Side-chain changes in a minibinder against a Caulobacter MutT/nudix protein

The target is a MutT/nudix family protein from Caulobacter, and the sequence used here may be a single domain of it. The binding site spans several strands, a stretch of helix and nearby loops.

Target sequence: MTEEAQRPRVGCGAAILDAQGRLLLVKRVKAPEADHWGVPGGKLDWGEAARTCAEREIHEELGVRITAGRVLAVTDMVADDYHWVAITYAVESFEGEPLIQEAHALHEWGWFALDALPSPLTAATRDAVAALGAMLPLP

Starting minibinder, 69 residues: GEEERQAILAILNKAWYQSLIAMSSARAKLAKPGELSPEELERYKRMLAEKTKEKDIANRLADIVEAMQ

In silico complex, binder last:
């Protein structure tokens, strides 16, 4: 039997808000959490800083250039057949209009009001939304 | 203790993000200056400057607290 490399994987994503306070979400193609809506992001490469990973993956997926800010949430995603740690950054600024550039990875995208989010959400996105709710002023 | 440290970080991260949201809102208004009165233009410029300073202070304080063990 070849050695089973059961190693945690790191995902890096970002919660991008537009000027109206809507959250940018993508509908995932791949497992884990296929067909869930989540913040854009992807897998950390060897030798790459997590912040750089989030910025790179979002540019690759959507053509959007972000400046990642402070960490919004860290999510443990542990199951019998996967182990991920997802780091979700808050975004200081972004440039460009989203355009799907990786159709094999993303079905669709949209801007969603925080009180009208699509379902189901990825675990990392649920944590990010909870963190945003704790930080944003309420009417 | 560690619970107190985490509570302080939560407060600072909240201040950081609320300042950032205010900055984003002000920037959106300033991107369309023709839709603003002269008084509104000055108000949003001042808000942007004030919130940027608050964000930077909150960030530096959070970095200091994170470095404390």
């Amino acid at each position: 039997m070849t050695e089973e490399a059961q190693r945690p994987r790191v995902g890096c994503g970002a919660a991008i808000l537009d000027a109206q306070g809507r959250l940018l979400l993508v509908k995932r193609v791949k497992a884990p959490e296929a067909d869930h809506w989540g913040v854009p992001g992807g897998k950390l490469d060897w030798g790459e800083a997590a912040r750089t990973c989030a910025e790179r993956e979002i540019h690759e997926e959507l053509g959007v250039r972000i400046t990642a800010g402070r960490v919004l949430a860290v999510t443990d995603m542990v199951a019998d057949d996967y182990h991920w740690v997802a780091i979700t950054y808050a975004v200081e600024s972004f440039e460009g209009e989203p355009l799907i550039q990786e159709a094999h990875a993303l079905h669709e995208w949209g801007w969603f009001a925080l009180d009208a989010l699509p379902s189901p959400l990825t675990a990392a996105t649920r944590d990010a939304v909870a963190a945003l709710g704790a930080m944003l002023p309420l009417p | 203790g560690e619970e107190e440290r985490q509570a302080i970080l939560a407060i600072l991260n909240k201040a950081w993000y609320q300042s950032l949201i205010a900055m984003s809102s002000a920037r959106a208004k300033l991107a369309k200056p023709g839709e603003l009165s002269p008084e509104e233009l000055e108000r949003y410029k001042r808000m942007l400057a004030e919130k940027t300073k608050e964000k930077d202070i909150a960030n530096r304080l959070a970095d200091i607290v994170e470095a404390m063990q």

All structures and binding effects described here are predicted by computation, and none is measured in a laboratory. Each trial makes one mutation in the baseline, the best design so far, and is compared with it.

Trial 1 makes W16Y in the binder's first helix. The starting design cannot be placed reliably on the target, so the tryptophan's contacts are unknown. The mutation is predicted to improve binding and enters the baseline. Y16 lies against target R70 and E92, hydrogen bonding to E92 and the R70 backbone. A ring bearing a hydroxyl probably suits this spot because it can both pack and form polar contacts.

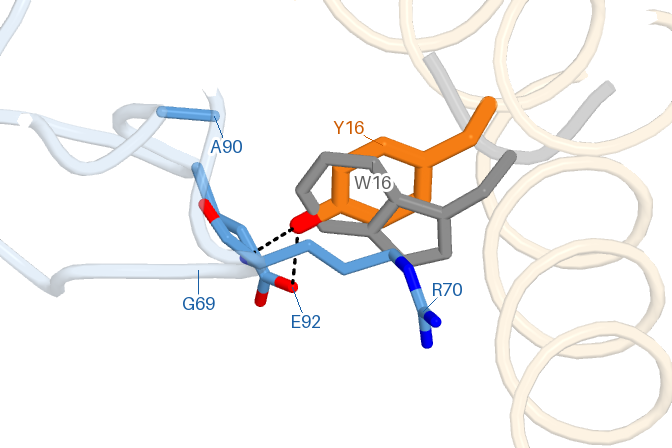
W16Y, with the old side chain in gray, the new one in orange, and target G69, R70, A90 and E92 in blue. The close-ups each come from a single predicted structure, whose polar contacts are dashed; a bond that most other predictions lack is treated as absent in the text.

Trial 2, I21L, changes an isoleucine that rests on target L17 and L136. It is expected to enhance affinity and is carried forward. Leucine meets the same residues, so the contacts do not explain the gain, though its greater preference for helices may contribute.

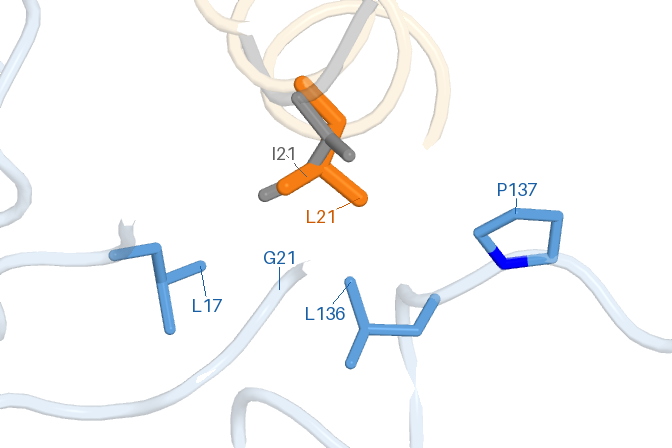
I21L beside target L17, G21, L136 and P137.

In trial 3, N13Q lengthens a side chain that only grazes target R70 and M135. Predicted binding is about the same, and the baseline keeps N13. Glutamine settles against M135, but this closer contact seems to add little.

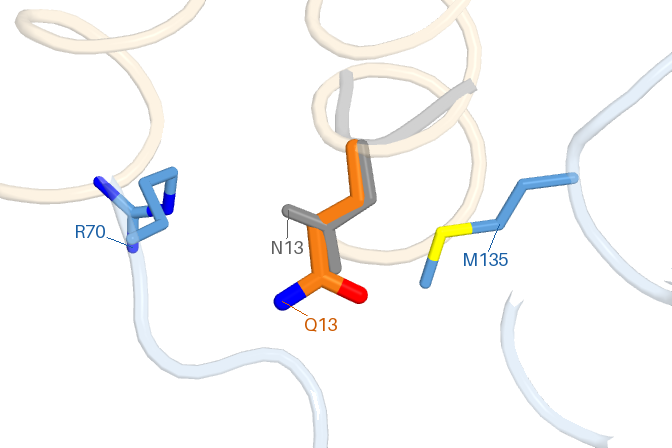
N13Q with target R70 and M135.

Trial 4 tests K14V, where the lysine leans on target M135. No clear change in affinity is expected, so K14 stays. Valine also contacts M135, while binder Q18 loses its contact with target P137. The positive charge at position 14 appears dispensable.

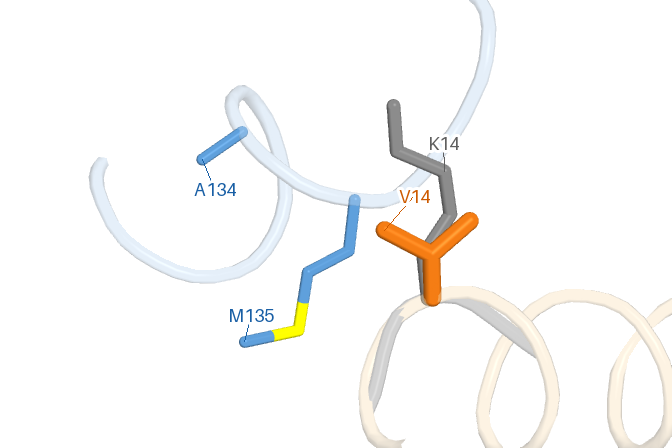
K14V near target A134 and M135.

Trial 5, S24G, removes the side chain of a serine that hydrogen bonds to the backbone of target A19. The mutation is predicted to leave binding much as it is and is not adopted. Glycine only brushes A19, suggesting that the bond is worth little, as is common where water can replace a polar partner.

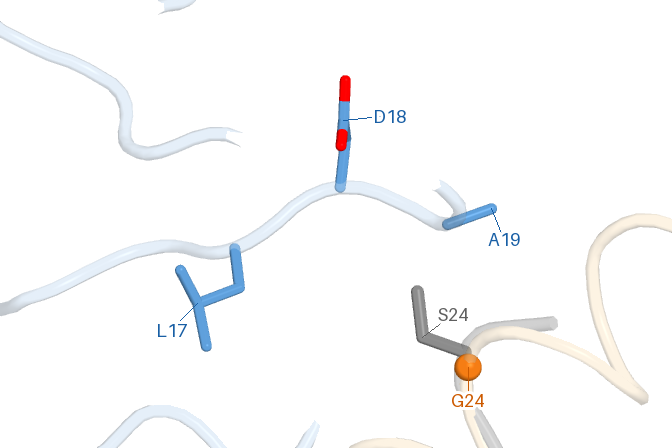
S24G beside target L17, D18 and A19.

Trial 6 makes Y17M. The binder's tyrosine sits on a hydrophobic patch formed by target L72, A90, L132 and M135. This change is predicted to strengthen binding and joins the baseline. M17 touches a smaller part of the patch, A90 and M135, so the extent of contact does not explain the result. Flexible methionine may fit with less strain, or avoid the cost of burying a hydroxyl.

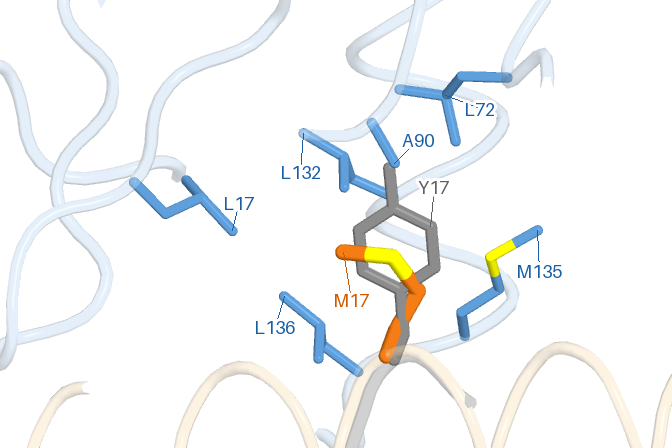
Y17M among target L17, L72, A90, L132, M135 and L136.

Trial 7 moves to the binder's second helix with K55T. The lysine lies against target E92 and forms a salt bridge with it. The mutation is expected to reduce affinity, and K55 is retained. Threonine makes no lasting contact with the target, probably because it is too short to reach E92 and has no charge to attract it.

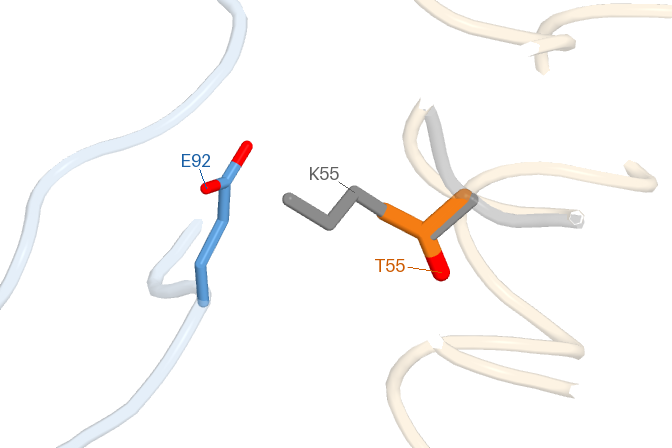
K55T with target E92.

In trial 8, M23R replaces a methionine in marginal contact with target E92. Predicted affinity hardly moves, leaving the baseline as it is. R23 hydrogen bonds to the E92 backbone, but binder R27 loses its own bond there, and binder S24 loses its bond to target A19. The new interaction seems to substitute for existing ones without adding to them.

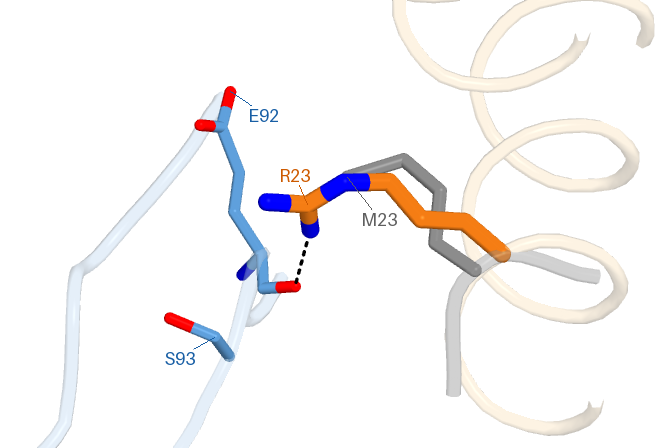
M23R near target E92 and S93.

Trial 9 tests R27V, changing the arginine that hydrogen bonds to the backbone of target E92. It is predicted to impair binding severely and is rejected. The variant has no reliable placement on the target, so its contacts cannot be described. Valine lacks arginine's reach and hydrogen bond donors, which may be needed to anchor this end of the helix.

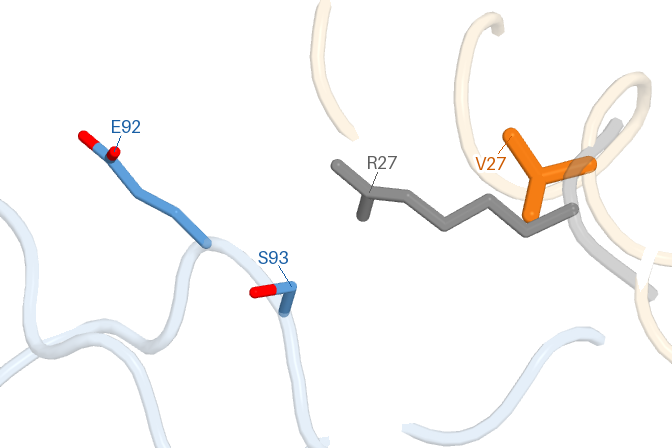
R27V laid onto the baseline's pose, with target E92 and S93.

Trial 10, K14R, returns to the lysine resting on target M135. Binding is predicted to stay about level, and lysine remains. Arginine contacts M135 too, probably because its nonpolar stem can do the same job.

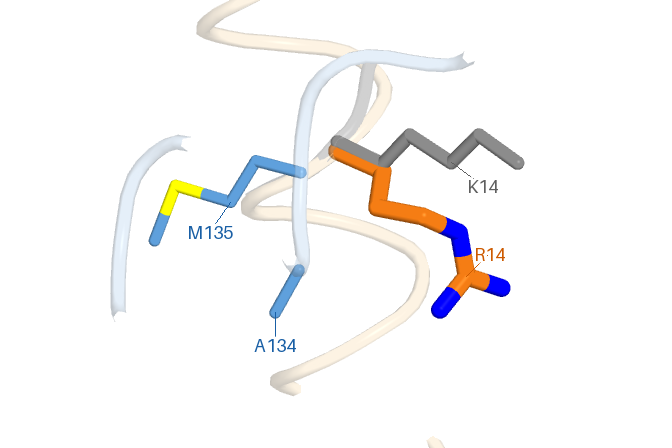
K14R beside target A134 and M135.

Trial 11 makes Y16Q, at the tyrosine that packs against and hydrogen bonds with target R70 and E92. The mutation is expected to reduce affinity sharply, so Y16 stays. No dependable bound arrangement emerges for this variant. Since glutamine can also form hydrogen bonds, the loss suggests that the ring's packing surface and reach matter.

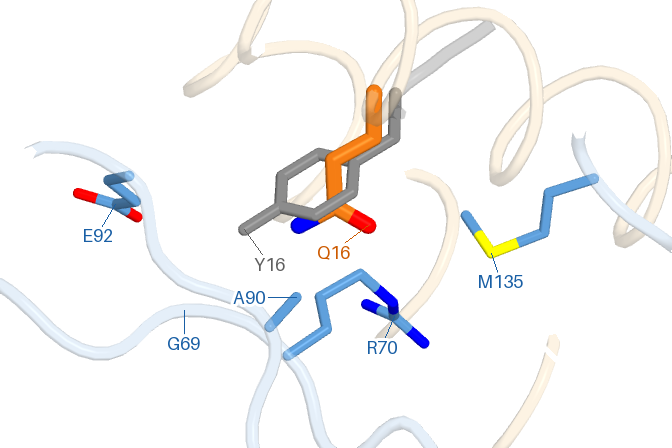
Y16Q with target G69, R70, A90, E92 and M135.

In trial 12, S24M replaces the serine bonded to the backbone of target A19. Expected affinity is essentially unchanged, and the mutation is set aside. Methionine reaches target L17, D18 and F94, while binder M17 gains contact with target L72. The added packing may merely offset the lost bond and the cost of ordering a flexible side chain.

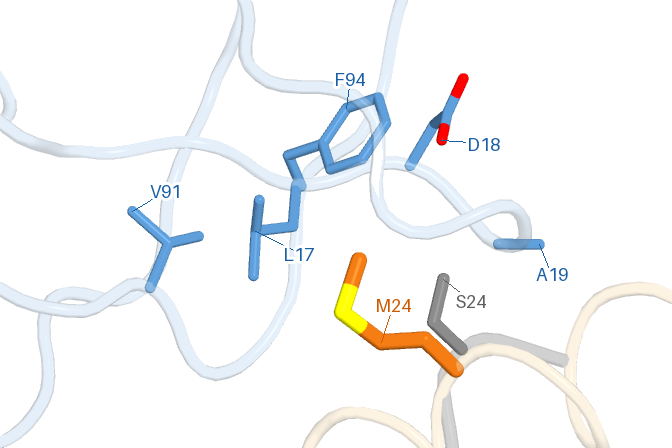
S24M among target L17, D18, A19, V91 and F94.

Trial 13, S25Q, alters the neighboring serine, which makes only faint contact with target A19. It is predicted to improve binding and becomes part of the baseline. Glutamine rests against A19, and its extra length probably closes a gap between the binder's helix and this target loop.

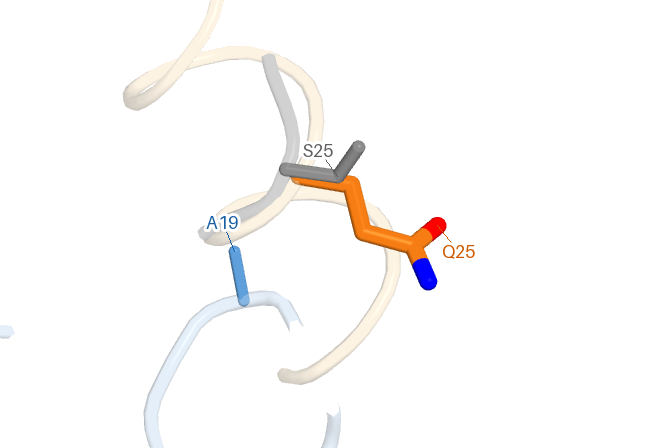
S25Q beside target A19.

Trial 14 tests S24I, again exchanging the serine that hydrogen bonds to the target A19 backbone. The predicted effect on binding is negligible, so S24 is kept. Isoleucine lies against target D18 and A19. Elsewhere, binder N13 gains a hydrogen bond to target R70, and binder M17 and L21 gain packing with target L72 and L136, respectively. Why these additions bring no benefit is unclear.

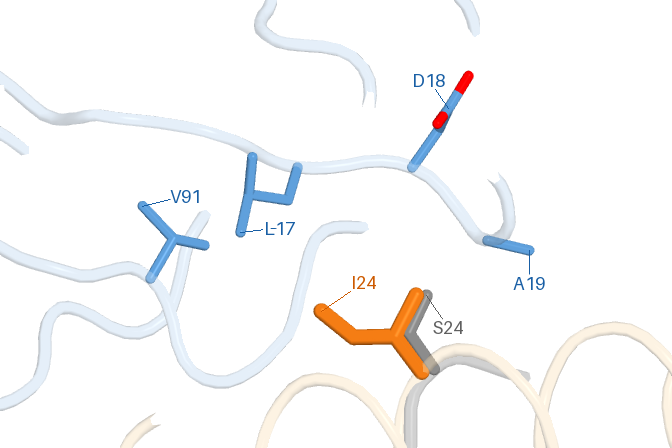
S24I with target L17, D18, A19 and V91.

Trial 15 makes L21Y. In the current baseline, this leucine only skims target D18, A19, G21 and L136. Affinity is expected to remain similar, and leucine stays. Tyrosine packs against target Q20, G21 and L136, and binder N13 bonds to target R70, but binder S24 loses its bond to target A19. These shifts may roughly cancel.

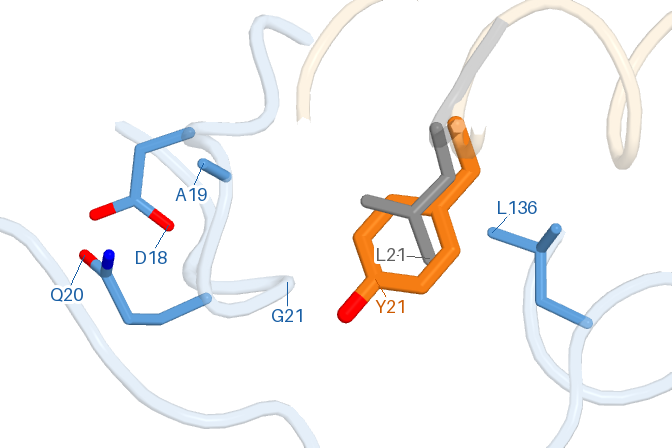
L21Y near target D18, A19, Q20, G21 and L136.

Trial 16, Y16W, puts tryptophan in place of the tyrosine that packs and hydrogen bonds at target R70 and E92. It is predicted to weaken binding and is not kept. W16 covers target G69, R70, A90 and E92 without tyrosine's hydrogen bonds. Binder R27 loses its bond to the E92 backbone, and binder K55 its packing against E92. Meanwhile, binder N13 bonds to R70, and binder M17 trades target A90 for L132 and L136. The larger ring seems to shift the interface at the expense of the contacts around E92.

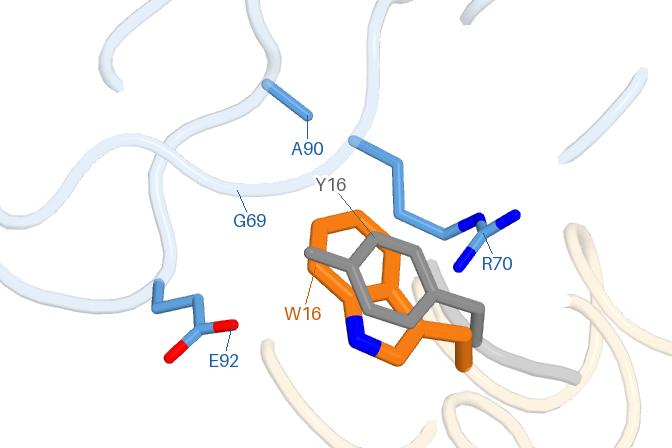
Y16W with target G69, R70, A90 and E92.

In trial 17, K14W replaces the lysine lying against target M135. This mutation is predicted to impair binding, so the baseline keeps K14. Tryptophan maintains the packing and adds a hydrogen bond to the M135 backbone, which leaves the loss unexplained by contacts. Given that valine and arginine are tolerated, a broad, rigid ring may be harder to accommodate.

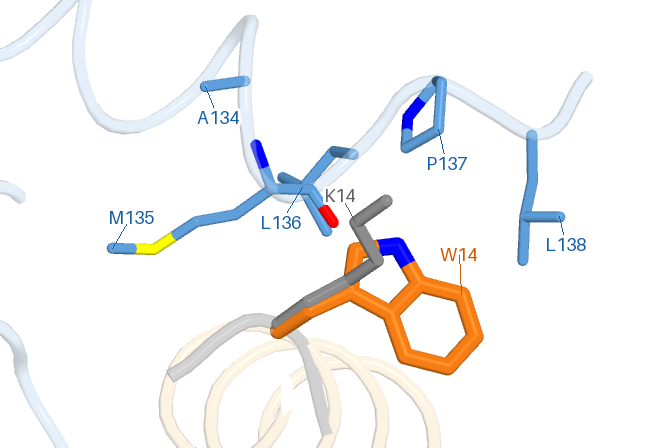
K14W beside target A134, M135, L136, P137 and L138.

The best design of the series is W16Y+Y17M+I21L+S25Q. It is predicted to bind far better than the starting design, and its interface is modelled with confidence.

Final sequence: GEEERQAILAILNKAYMQSLLAMSQARAKLAKPGELSPEELERYKRMLAEKTKEKDIANRLADIVEAMQ

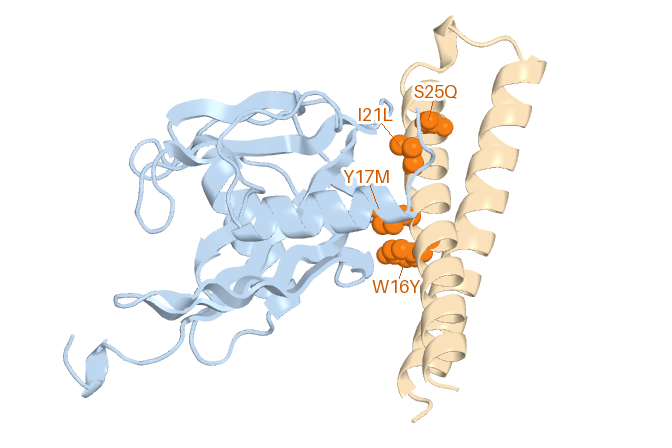
The final complex, with the target in pale blue, the binder in pale orange and the side chains of W16Y+Y17M+I21L+S25Q as orange spheres.

The predictions favor a binder built around target R70 and E92. Binder position 16 does best with tyrosine, which packs against both and adds hydrogen bonds. Long, basic side chains suit positions 27 and 55, with arginine reaching the E92 backbone and lysine pairing with its charge. On the binder's second helix, N59 hydrogen bonds to R70, and D63 and E66 form salt bridges with it, although no trial tests their importance.

Beside this polar center, the predictions favor flexible, nonpolar methionine at binder position 17 against target A90 and M135, leucine over isoleucine at 21, and glutamine at 25, long enough to meet target A19. Binder positions 13, 23 and 24 tolerate the replacements tried without benefiting, so added contacts alone are a poor guide. The changes to avoid are glutamine or tryptophan at 16, short uncharged side chains at 27 and 55, and tryptophan at 14.